Side-chain swaps in a minibinder against a gammaproteobacterial ferritin

The starting design was a minibinder of 67 residues and three helices, set against a largely helical surface of ferritin from Gammaproteobacteria. All structures and binding changes described here were computed, not measured at the bench.

Target sequence: MLKPEIATLLNKQVNAEYYASSVYLQLSAWCENAGLEGAALFFRGHSMEERTHMDKIFDYMSECSIPVKIGSIEEPPSEFDTLMDVIQAAYQHELKVTEMINHLAKTAFELQDYTTFNFIEWFIAEQHEEEVLFGKIISKAEMLGFNGQPGQQLHIMDNYLRFIKD

Starting design: DKSFDDLTAEEKRARFKEFAKRFSPITQAAYDDVERYYEETIGPDGEFDFDAFFQKFLEFLRERRAQ

The binder's Phe4, Phe16, Phe19, Phe50 and Phe54 gathered around target Phe109, while Phe19, Phe23, Phe57 and Leu61 covered target Phe117. Along the binder's third helix, Asp51, Arg62 and Arg65 formed salt bridges with target Lys106, Glu131 and Glu121, respectively. Each round altered the best design so far, the incumbent, and was judged against it.

Round 1 swapped Phe16 to Tyr in the first helix, where the ring lay against target Phe109. Predicted affinity worsened. Tyrosine kept that contact, but nearby packing shifted: binder Phe4 left target Phe109, and Phe23 left target Tyr114 and Asn118. The added hydroxyl may have unsettled the aromatic cluster by more than new contacts elsewhere could repay.

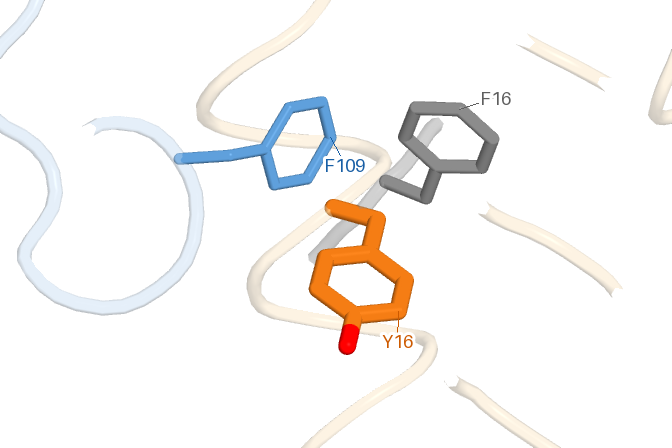
Phe16 to Tyr beside target Phe109, with the old side chain gray, the new one orange and the target blue. The close-ups each come from a single predicted structure, whose polar contacts are dashed; the description keeps to bonds found in a majority of the models.

Round 2 changed Phe4 to Leu in the opening loop, where phenylalanine touched target Phe109 and Glu110. With leucine in place, modelled engagement of the target was far worse than the incumbent's. No reliable bound arrangement emerged, so new contacts could not be read. Hydrophobicity alone was apparently insufficient, and the ring's size or flat face may have mattered.

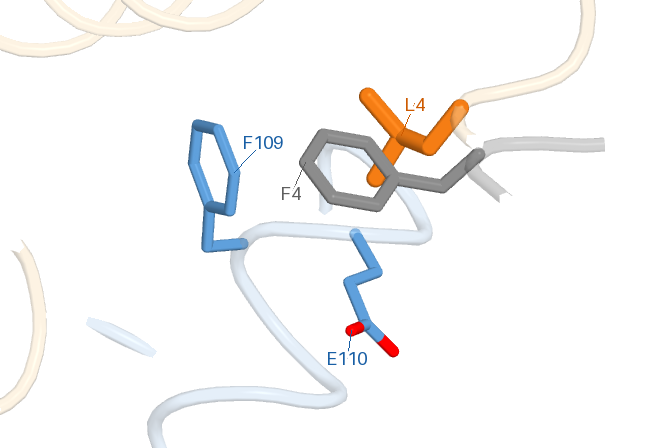
Phe4 to Leu, shown with target Phe109 and Glu110.

Round 3 tried Phe54 to Trp in the third helix, at a position resting on target Ala105, Lys106 and Phe109. The variant's computed affinity was lower than the incumbent's. Tryptophan kept those partners and also reached target Phe117, but binder Arg62 lost its hydrogen bonds to target His128 and the Gln127 backbone. The larger ring may have nudged the helix at a cost farther along.

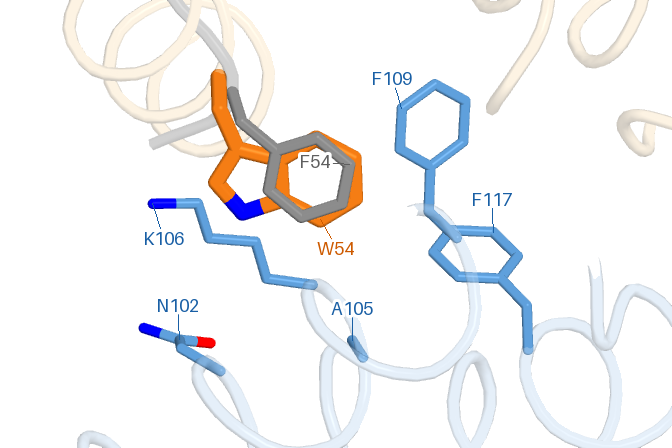
Phe54 to Trp among target Ala105, Lys106, Phe109 and Phe117.

Round 4 swapped Phe4 to Asp, replacing the loop's ring beside target Phe109 and Glu110. Under this swap, expected affinity fell sharply. As with leucine, the binder could not be placed with confidence. Repulsion from target Glu110 may have contributed, but loss of the aromatic ring was the explanation that fitted both variants.

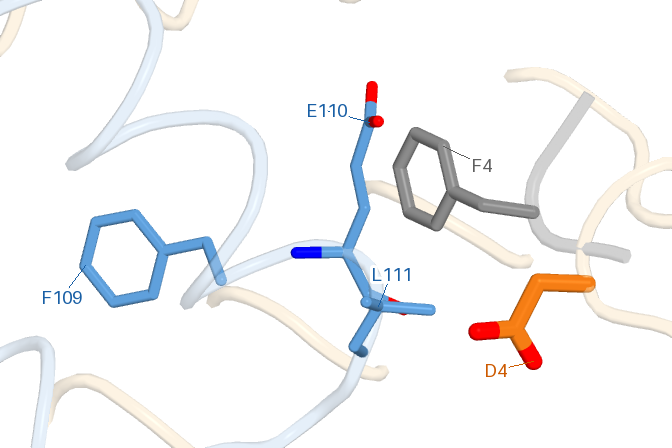
Phe4 to Asp near target Phe109, Glu110 and Leu111.

Round 5 changed Arg65 to Leu near the end of the third helix, where arginine formed a salt bridge with target Glu121 and touched Ala125. The variant was predicted to bind more strongly and became the incumbent. Leucine lay across target Glu121, Ile124 and Ala125, while binder Arg62 lost its hydrogen bond to the target's Gln127 backbone. Compact nonpolar packing was probably worth more here than a salt bridge competing with water.

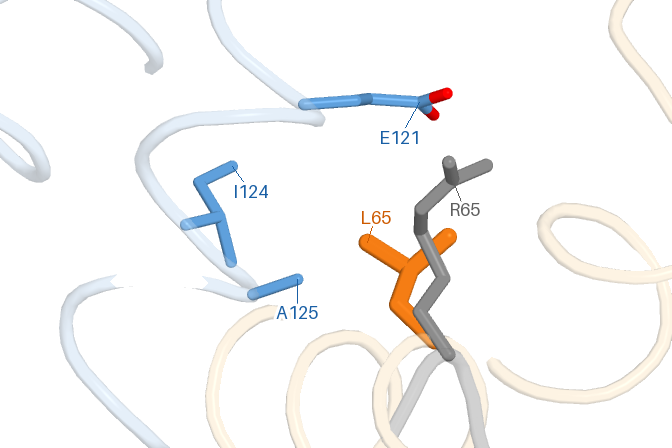
Arg65 to Leu, shown with target Glu121, Ile124 and Ala125.

Round 6 swapped Thr27 to Val in the second helix, where threonine made a hydrogen bond to target Glu121. Predicted affinity improved greatly, and the swap was carried forward with Leu65. Valine only grazed target Phe117 and Glu121, so direct contacts did not explain the size of the gain. Exchanging a hydroxyl for a methyl preserves shape, and may have better suited the hydrophobic surroundings of Phe117.

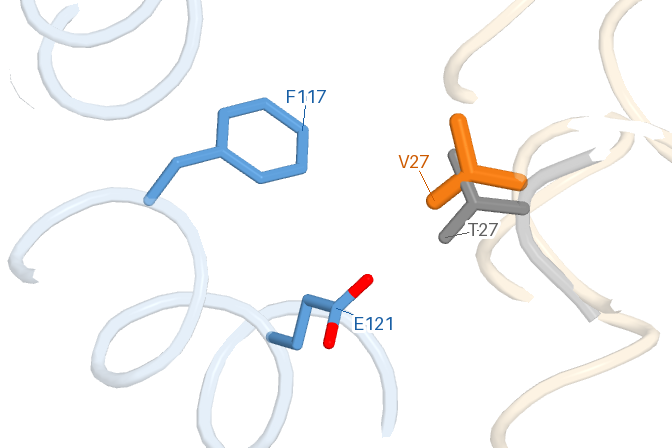
Thr27 to Val near target Phe117 and Glu121.

Round 7 tried Glu63 to Arg in the third helix, where glutamate just brushed target His128. With arginine in place, the modelled binder engaged the target about as well as the incumbent, which was retained. Arginine made fuller contact with His128. Since reversing the charge changed so little, this position probably sat at the interface's margin.

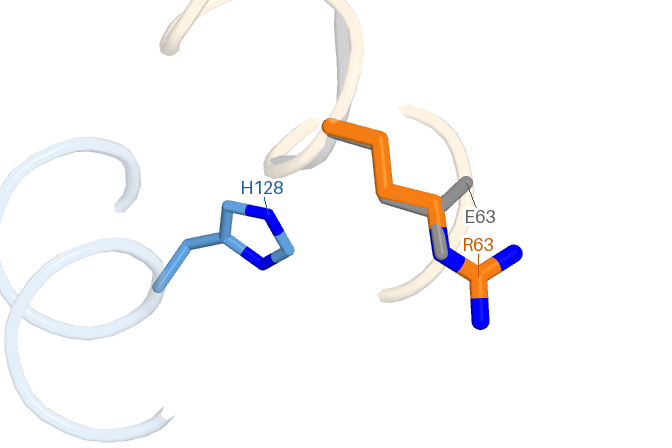
Glu63 to Arg beside target His128.

Round 8 changed Phe23 to Gln in the first helix, where the ring by then touched target Tyr114, Phe117, Asn118 and Glu121. Computed affinity was similar to the incumbent's, and Phe23 stayed. Glutamine exchanged the broad packing for a hydrogen bond to target Asn118. A polar contact could plausibly stand in for a ring on this partly polar patch.

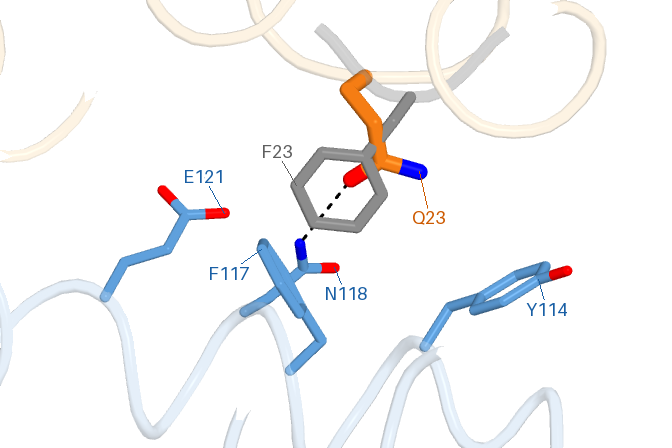
Phe23 to Gln among target Tyr114, Phe117, Asn118 and Glu121.

Round 9 swapped Phe54 to Gln, at the third-helix position against target Ala105, Lys106 and Phe109. Expected affinity moved steeply downward. Glutamine touched only Lys106, and binder Asp51 lost its salt bridge to that lysine, although binder Gln55 and Leu58 picked up contacts with it. Taken with the tryptophan result, this suggested a site suited to a nonpolar ring of about phenylalanine's size.

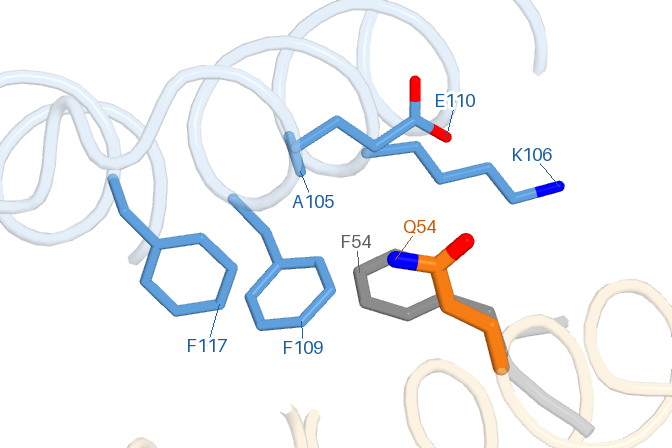
Phe54 to Gln, shown with target Ala105, Lys106, Phe109 and their neighbours.

Round 10 tried Arg62 to Tyr in the third helix. Arginine lay against target Ile124 and His128, hydrogen bonded to the histidine and formed a salt bridge with Glu131. The variant was predicted to bind far less strongly than the incumbent. Tyrosine preserved the packing but made neither polar interaction, and binder Phe23 lost touch with target Glu121. Arginine's charged tip was therefore likely the important part.

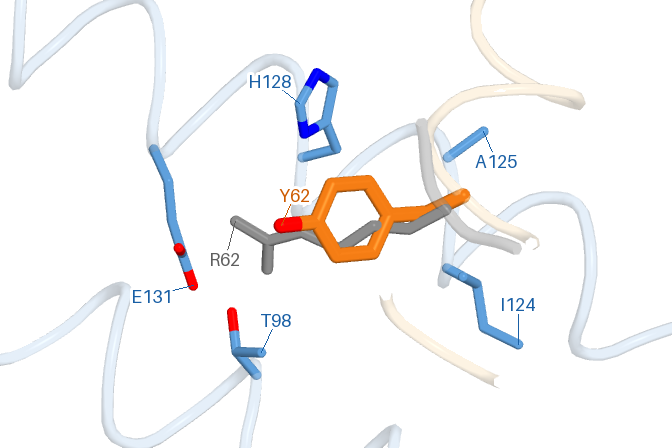
Arg62 to Tyr near target Ile124, His128 and Glu131.

Round 11 changed Leu65 back to Arg, now alongside Val27. Leucine had been covering target Glu121, Ile124 and Ala125. Predicted affinity worsened greatly, so Leu65 remained. Arginine regained the salt bridge to Glu121 but gave up Ile124, and binder Leu61 replaced Phe23 against Glu121. Both directions of this swap thus pointed to a preference for nonpolar packing.

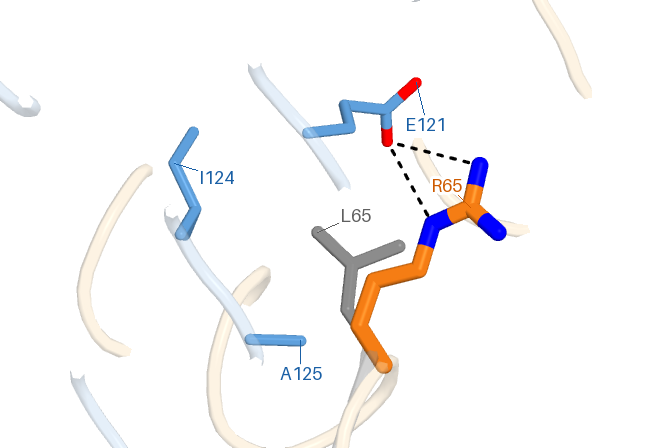
Leu65 to Arg beside target Glu121, Ile124 and Ala125.

Round 12 swapped Arg15 to Tyr in the first helix, where arginine made only glancing contact with target Phe109, Glu110 and Gln112. With tyrosine in place, modelled engagement was worse than the incumbent's. The ring settled against target Phe109 and Gln112, and tyrosine hydrogen bonded to the Phe109 backbone. These closer contacts did not account for the decline.

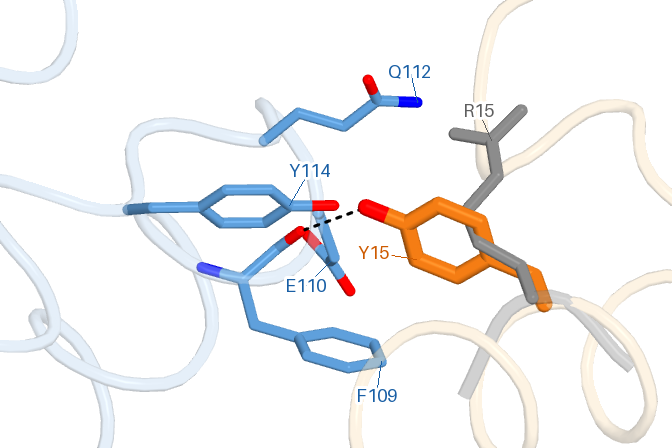
Arg15 to Tyr among target Phe109, Glu110, Gln112 and Tyr114.

Round 13 combined Ser3 to Pro and Gly46 to Ala, both in loops, with Phe53 to Gln in the third helix. None of the old residues consistently touched the target. Computed affinity was higher, and all three swaps entered the incumbent. The new residues made no lasting target contact either, and binder Phe54 left target Ala105. Proline and alanine may have stiffened the loops, but no single swap could be credited.

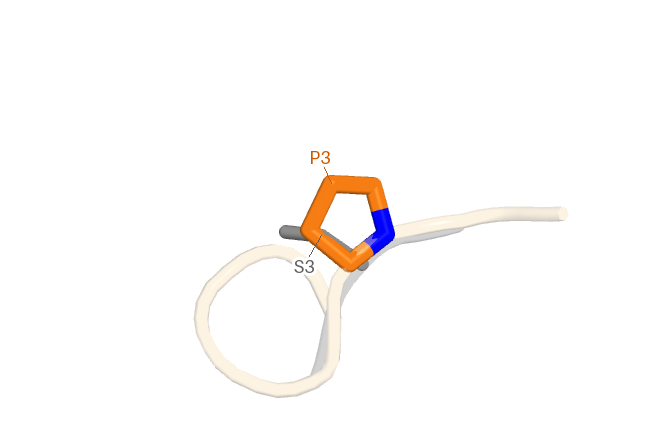
Ser3 to Pro, with no target residue near enough to draw.

Round 14 changed Leu61 to Val in the third helix, where leucine rested on target Phe117. Under this swap, expected affinity dropped sharply. Valine merely skimmed target Ile124, and binder Leu65 lost its own contact there, while Leu58 picked up target Ala105 and Phe117. Valine was probably too short to reach the ring, and its branching close to the backbone also suits helices less well.

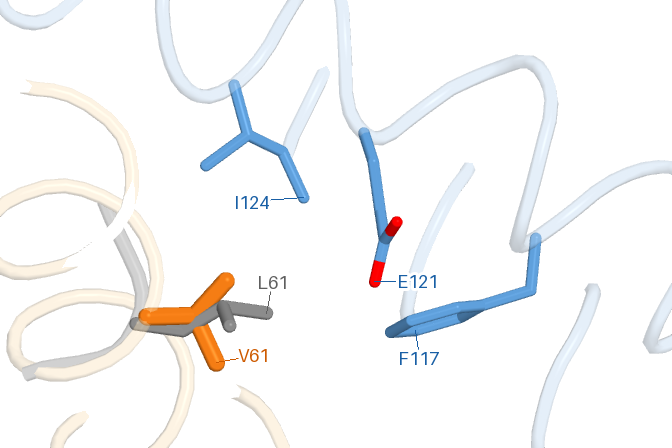
Leu61 to Val, shown with target Phe117, Glu121 and Ile124.

Round 15 combined Phe4 to Pro in the opening loop with Asp51 to Glu and Glu63 to Phe in the third helix. On the target, Phe4 touched Phe109 and Glu110, Asp51 paired with Lys106 near Glu110, and Glu63 now lay against His128. The variant was predicted to bind far more weakly than the incumbent. Proline met target Glu110 and Leu111 but missed Phe109, Glu51 kept the salt bridge, and Phe63 scarcely reached His128. Loss of the Phe4 ring was a plausible cause given earlier rounds, though the other swaps could have contributed.

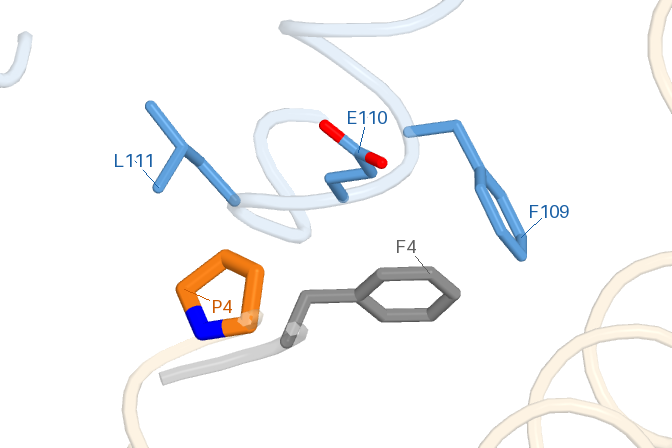
Phe4 to Pro near target Phe109, Glu110 and Leu111.

Round 16 combined Asp1 to Met in the opening loop, Val27 to Met in the second helix and Phe60 to Leu in the third. Val27 lightly touched target Phe117 and Glu121, and the others had no regular target partner. Predicted affinity worsened greatly. Met1 reached target Gln112, Leu60 stayed out of the interface, and Met27 lay on target Phe117, which binder Phe57 no longer touched. Methionine may have crowded that patch, but the effects could not be separated.

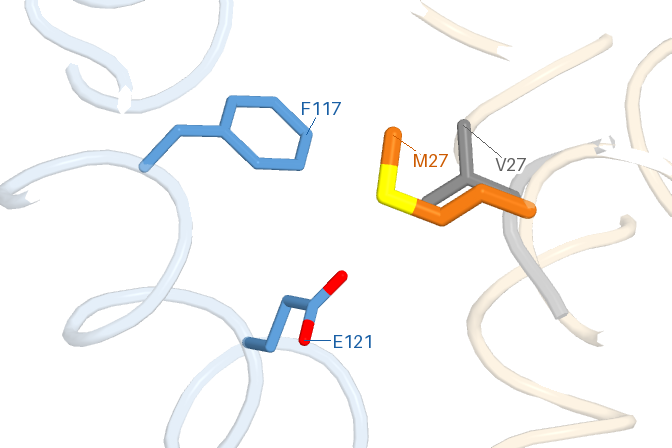
Val27 to Met beside target Phe117 and Glu121.

The best design overall came from round 13 and carried Ser3 to Pro, Thr27 to Val, Gly46 to Ala, Phe53 to Gln and Arg65 to Leu. Its interface was modelled with confidence, and its predicted binding was far better than the starting design's.

Final design: DKPFDDLTAEEKRARFKEFAKRFSPIVQAAYDDVERYYEETIGPDAEFDFDAQFQKFLEFLRERLAQ

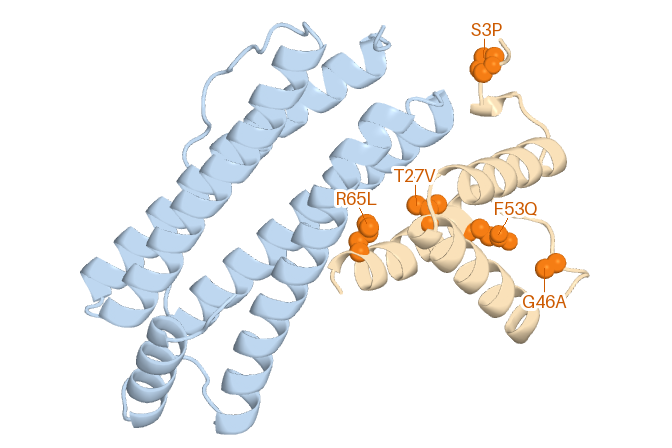
The whole final complex, with the target pale blue, the binder pale orange and side chains that differ from the start as orange spheres.

Overall, the predictions favored a binder that covered target Phe109 and Phe117 with closely fitted nonpolar side chains. That meant phenylalanine at binder positions 4, 16 and 54 and leucine at 61, with Phe19, Phe50 and Phe57 also in contact but untested. Near target Glu121, they preferred Val27 and Leu65 to polar partners, whereas position 62 called for arginine reaching target His128 and Glu131. Position 23 tolerated glutamine and position 63 arginine, while Pro3, Ala46 and Gln53 were supported only as a set.

The predictions argued against removing the ring at binder position 4, placing tyrosine at 15, 16 or 62, making 54 larger or polar, shortening 61, or restoring arginine at 65. They tended to favor side chains matched in size and chemistry to their patch of the target over those that simply added contacts.